Designing a minibinder against a Chlorobiaceae cyclase

The target is a cyclase from Chlorobiaceae.

Target sequence: MHIQHSVIIRKPLEEVEAYLIDISNNCVWQEDVTESGLLTDGVIGKGTKAFEVRNIMNFPLRTEWKITAYQPGSSFSFASTSSVAPYEGTFNLEAVDMSTKVTFSFTIFHSGFNALFDPFMQGIFSRRFRKNLETLMTILENS

Starting binder sequence: DRLREVFERYPDLVELIVKYNREALATLILFAEAYDTTDDEDEKEEVARRAERFLRSVEEELRRQ

Computed backbone of the complex, before any changes:
């Protein structure tokens, strides 16, 4: 299942990037994430490992993931390292005048059941990611 | 809660999936995430119906083996 959304945030790229790369913020702007933290020390970049906890029907689900690529001022990519459903994704940032366009791309890898690739299920998850990006925009624009 | 009721109708199958079948577990988790994600009651009902159809299909497949 592949999802892609964009939002334009009325803030400079450097400010948007600084907020996004601080992955401890994920539980602030991602509605389903209740805890987010680093597993490695040092400068955040390629090889940084992290965890997140999501609450699904009152059941905590913990996943581990890592930054697989980081191009400062441009993009960073991530992939699960411990998850029931493997995933990967990328944040792309582009300066648009005095604003920043953030494009979020996300892929869930699942080989066993075709119902998870239909427009109904994809529509539900797409709306979640769109709402999360809008919350990110609101937080940054009100800071 | 409709999805929780579906899972409670198949307790042994759900336990088996959680312990021994990673792909089926991933499928159940994605249904649960979709259920929690939508605020639309008709969509919640459809997710629950799909989860039950999935559980029945896994149950039938296990009986054939």
């Amino acid at each position: 299942m592949h999802i892609q959304h964009s939002v334009i945030i009325r803030k400079p790229l450097e400010e948007v990037e600084a907020y996004l790369i601080d992955i401890s913020n994920n539980c602030v702007w991602q509605e389903d994430v209740t805890e987010s933290g680093l597993l490695t020390d040092g400068v955040i970049g390629k090889g940084t490992k992290a965890f997140e906890v999501r609450n699904i029907m009152n059941f905590p689900l913990r996943t581990e993931w890592k930054i697989t690529a980081y191009q400062p001022g441009s993009s960073f990519s991530f992939a699960s390292t411990s998850s029931v459903a493997p995933y990967e994704g990328t944040f792309n940032l582009e300066a648009v005048d005095m604003s920043t366009k953030v494009t979020f791309s996300f892929t869930i890898f699942h080989s066993g059941f075709n119902a998870l690739f239909d427009p109904f299920m994809q529509g539900i998850f797409s709306r979640r990611f769109r709402k999360n990006l809008e919350t990110l925009m609101t937080i940054l624009e009100n800071s | 809660d409709r999805l929780r009721e579906v899972f409670e109708r198949y307790p042994d199958l759900v336990e088996l999936i959680v312990k021994y079948n990673r792909e089926a577990l991933a499928t159940l988790i994605l249904f649960a995430e979709a259920y929690d994600t939508t605020d639309d009651e008709d969509e919640k009902e459809e997710v629950a119906r799909r989860a039950e159809r999935f559980l029945r299909s896994v149950e039938e497949e296990l009986r054939r083996q």

All structures and effects on binding here are computational predictions, not measurements.

The first mutant is R4->M. Binder R4 lies against target M57 and hydrogen-bonds to its backbone. With this replacement, binding is expected to stay level with the starting design. Methionine gives up the hydrogen bond but still touches M57, suggesting that the bond adds little. The starting design is kept.

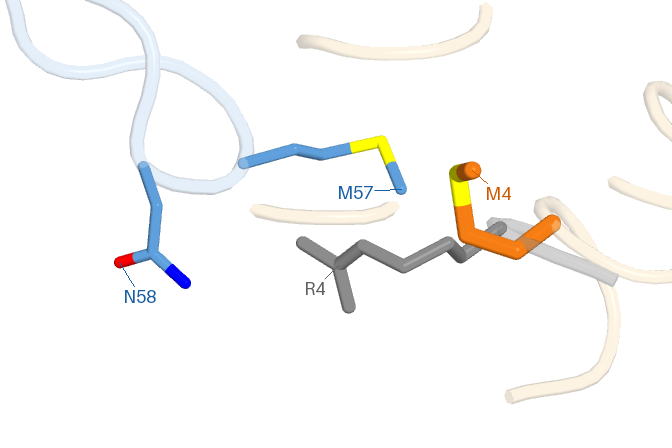
R4->M beside target M57 and N58, with the old side chain in gray, the new one in orange and target residues in blue. Only one of the repeated predictions is pictured each time, with dashes for its possible hydrogen bonds; some don't hold up in repeat predictions, and the text doesn't count them.

R4->M + K19->R pairs that replacement with one at binder K19, which has no stable contact with the target. This mutant is predicted to outperform the starting design and becomes the best design so far. M4 again touches target M57, and R19 makes no lasting contact. Since R4->M alone is neutral, K19->R probably matters, alone or in combination, but the contacts do not explain how.

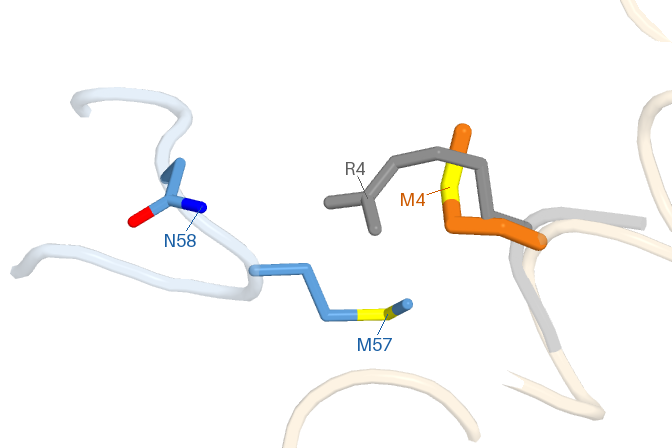
R4->M near target M57 and N58.

I29->L alters a binder residue nestled against target L61 and V84. Afterward, the modelled binder holds on about as tightly as the best design so far. Leucine reaches the same residues, so this hydrophobic patch seems to accept either shape. I29 stays.

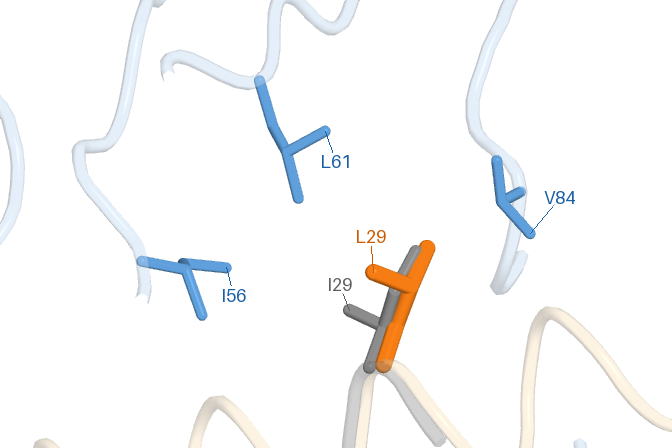
I29->L with target I56, L61 and V84.

L3->Y + T27->L enlarges binder L3, which rests on target M57, and T27, which rests on target L116. Binding is expected to decrease relative to the best design so far, and the pair is dropped. Y3 keeps the M57 contact, while L27 touches target H110 and F113 as well as L116. The extra bulk may fit poorly, but neither replacement can be singled out.

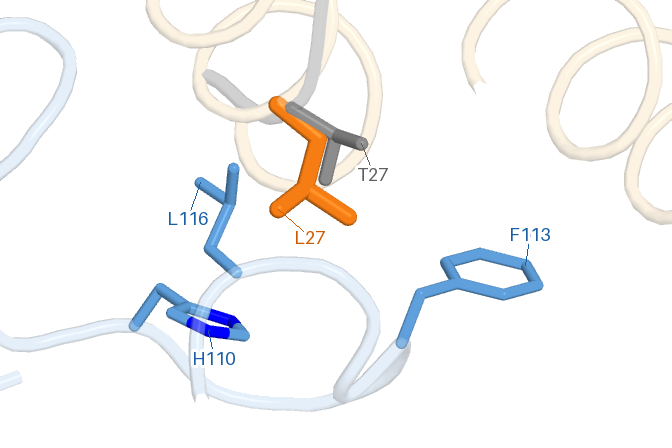
T27->L with target H110, F113 and L116.

D36->E + V58->M changes binder D36, which touches target M57 and hydrogen-bonds to its backbone, and binder V58, which has no regular target contact. In the prediction, this mutant performs like the best design so far and is not adopted. E36 keeps the hydrogen bond and also reaches target I56, while M58 stays out of the interface. A longer side chain evidently fits at 36, though the pair brings no net benefit.

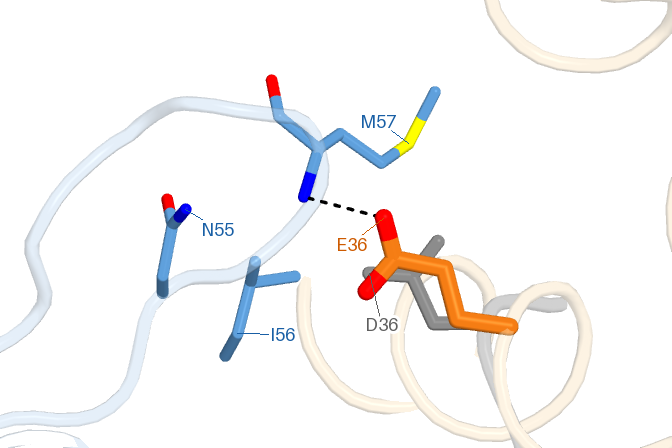
D36->E with target N55, I56 and M57.

R22->Q replaces a binder arginine that only grazes target S83 and V84. The binder is then predicted to hold on more loosely than the best design so far, so R22 stays. Glutamine makes no stable target contact. Arginine's length or charge may help, although such faint contacts offer little explanation.

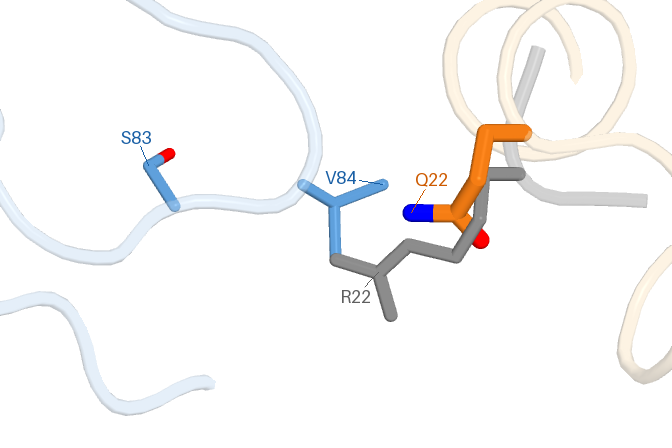
R22->Q near target S83 and V84.

D36->Q returns to the binder aspartate that touches target M57 and bonds to its backbone. Binding is expected to increase, making this the best design so far. Q36 keeps those contacts, lies against target I56, and adds hydrogen bonds to target D32 and the N55 backbone. Glutamine has glutamate's reach, but its neutral amide can donate hydrogen bonds and is not repelled by D32, which probably explains the gain. Elsewhere, binder E23 picks up target G112, and binder T27 bonds to target H110.

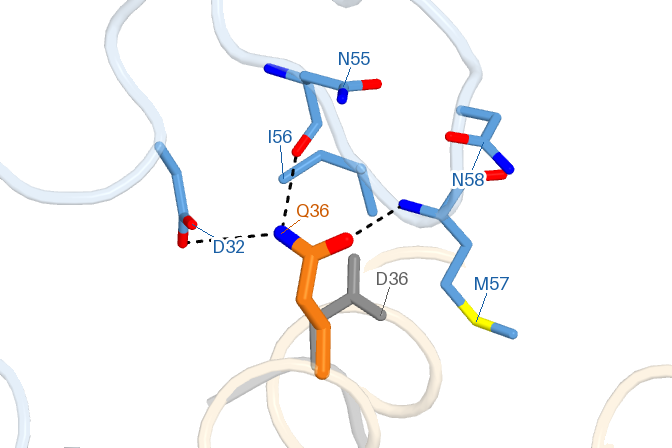
D36->Q with target D32, N55, I56, M57 and N58.

E23->A + R50->Y removes two charges from the binder. E23 hydrogen-bonds to target S111 and the G112 backbone, while R50 forms a salt bridge with target D118 and lies against F120. The pair is predicted to underperform the best design so far and is discarded. A23 merely brushes S111, and Y50 touches target F117 and F120 without the salt bridge. Either loss of polar contacts could be responsible.

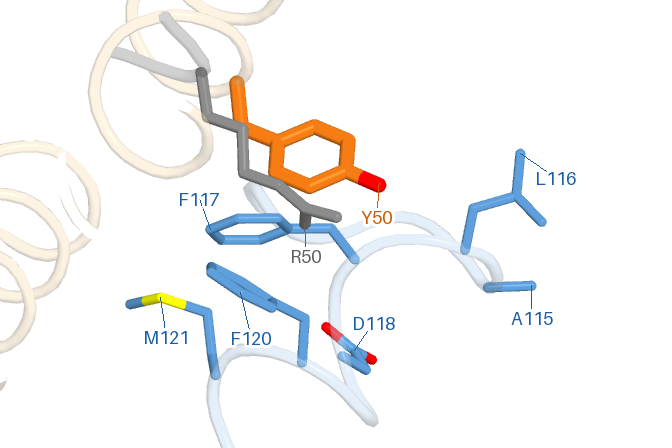
R50->Y with target A115, L116, F117, D118, F120 and M121.

F54->A trims a binder ring, in the fourth helix, that sits against target F113. The modelled grip is looser than that of the best design so far, and F54 is retained. Alanine still touches F113, but a methyl group presumably covers much less of it than a ring does.

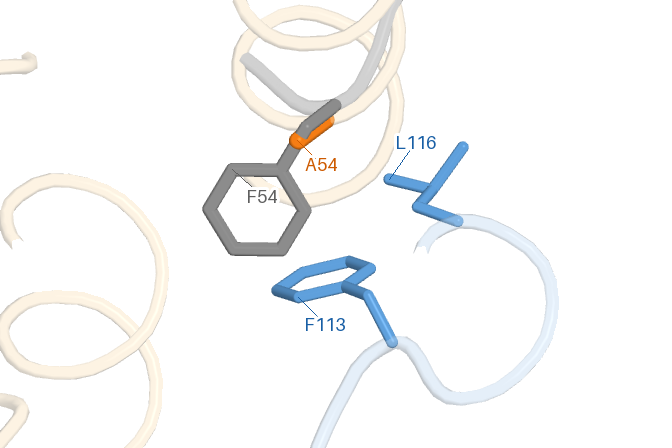
F54->A with target F113 and L116.

T27->A shortens the binder threonine that hydrogen-bonds to target H110 and touches L116. Binding is expected to stay level with the best design so far, which is left unchanged. A27 touches target F117 instead, while binder A26 and L30 regain contact with target A85 and I108. The H110 bond appears dispensable, perhaps because nearby packing compensates.

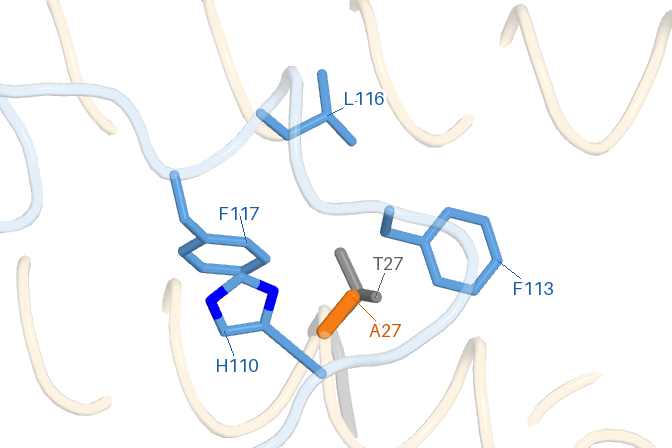
T27->A with target H110, F113, L116 and F117.

L25->V shrinks a binder residue in only light contact with target V84. The mutant is computed to underperform the best design so far and is set aside. Valine still skims V84, and binder E23 loses target G112, though that also happens with the neutral T27->A. Valine's lower preference for helices may be the real cost.

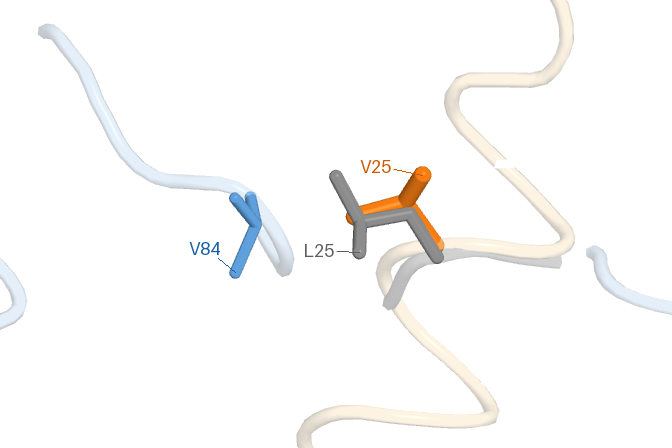
L25->V beside target V84.

F54->Y adds a hydroxyl to the binder ring facing target F113. The binder is predicted to hold on about as tightly as the best design so far, so F54 stays. Tyrosine keeps the F113 contact. Taken with the alanine result, this suggests that a large ring matters here and the hydroxyl makes little difference.

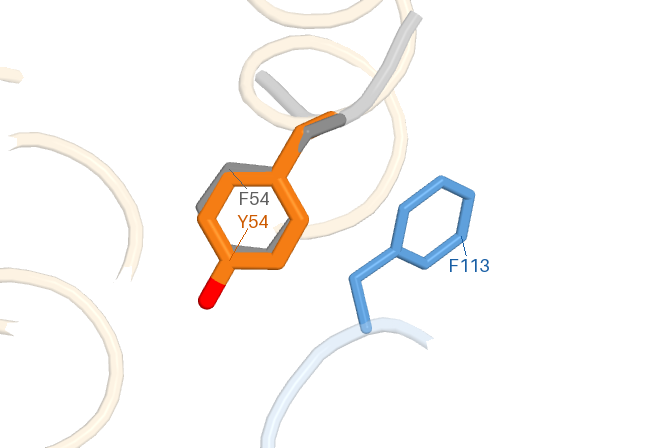
F54->Y beside target F113.

L3->E + R22->L changes binder L3, which rests on target M57, and R22, which here just brushes target V84. Binding is expected to fall far below the best design so far, and both replacements are rejected. Neither new residue keeps a stable target contact. Charged glutamate is a poor partner for methionine, and losing R22 is already unfavorable in R22->Q, so both may contribute.

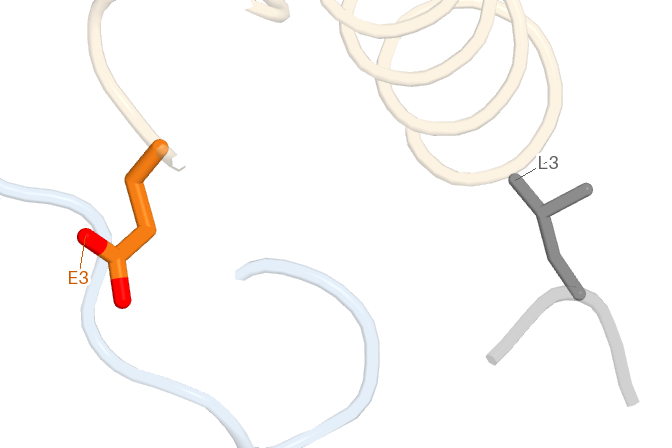
L3->E with the old binder laid onto the new pose, and no target residue close enough to be drawn.

R50->Y, now on its own, replaces the binder arginine that pairs with target D118 and lies against F120. It is predicted to underperform the best design so far, so R50 remains. Tyrosine again touches target F117 and F120, but aromatic packing apparently cannot make up for the salt bridge. This replacement could account for the earlier decline with E23->A + R50->Y, leaving the value of E23 unsettled.

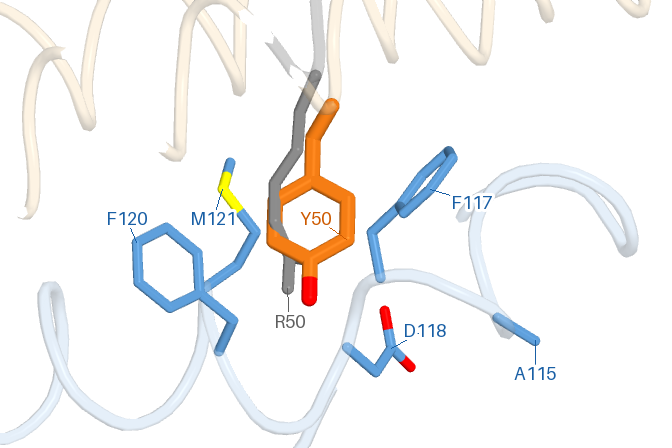
R50->Y with target A115, F117, D118, F120 and M121.

T27->A + A34->F alters binder T27, which contacts target H110 and L116, and binder A34, which is tucked against target M121, I124 and F125. The modelled binder holds on far more loosely than the best design so far, and the pair is dropped. A27 touches target F113, while F34 keeps M121 and F125, loses I124 and reaches target M1 and F117. Because T27->A alone is neutral, A34->F is the likely cause, probably by forcing a ring into a space suited to a methyl group.

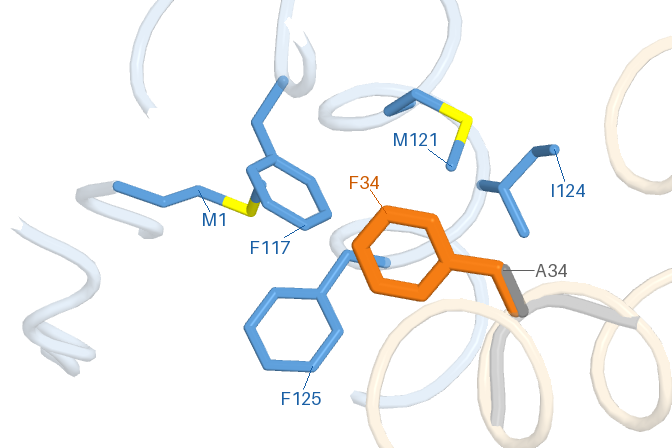
A34->F with target M1, F117, M121, I124 and F125.

T37->A trims a binder residue at the end of the third helix that touches target I124 and R128. Binding is expected to increase over the best design so far, and the replacement is kept. A37 lets go of I124 but still touches R128, and its backbone now hydrogen-bonds to that arginine, while binder E33 loses its salt bridge to it. The smaller, helix-friendly side chain may let R128 settle against the end of the helix.

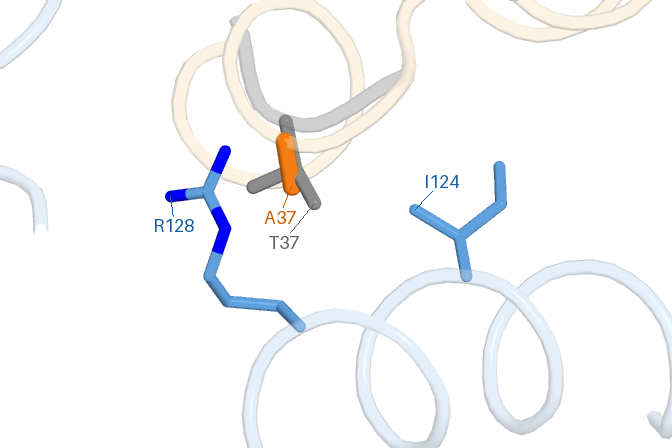
T37->A with target I124 and R128.

The best design overall carries R4->M + K19->R + D36->Q + T37->A. It is predicted to bind far better than the starting design, and its interface is modelled with confidence.

Final binder sequence: DRLMEVFERYPDLVELIVRYNREALATLILFAEAYQATDDEDEKEEVARRAERFLRSVEEELRRQ

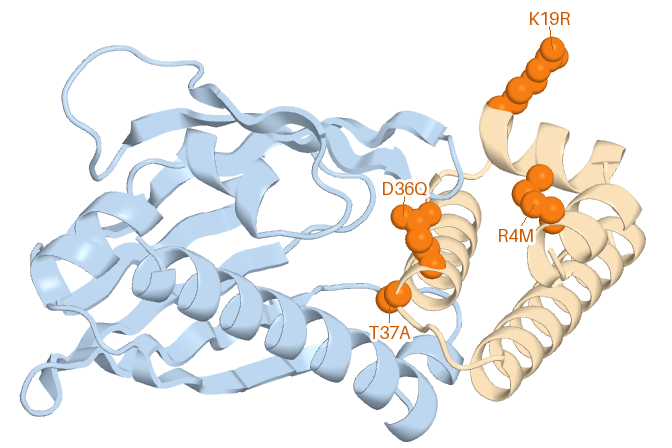
The whole final complex, with the target in pale blue, the binder in pale orange and the side chains that differ from the start as orange spheres.

The predictions favor a binder whose third helix covers the target's hydrophobic surface. Binder I29, L30, F31 and A34 together meet target L61, V84, I108, L116, M121 and F125, although L30 and F31 are never varied. Position 29 accepts isoleucine or leucine, while 34 appears to need a small side chain. Phenylalanine or tyrosine at binder 54 suits target F113, and nonpolar residues at 3 and 4 rest on target M57.

Among polar contacts, the predictions favor glutamine at binder 36 for target D32 and the N55 and M57 backbone, arginine at 50 for target D118, and alanine at 37 so that the backbone meets target R128. Binder E33 and E43, also untested, form salt bridges with target R54 and R127. Threonine and alanine do equally well at binder 27, and R19, R22 and L25 are worth keeping despite little direct contact. The changes to avoid are bulk at 34, alanine at 54, valine at 25, loss of the arginine at 22 or 50 and, less certainly, a negative charge at 3.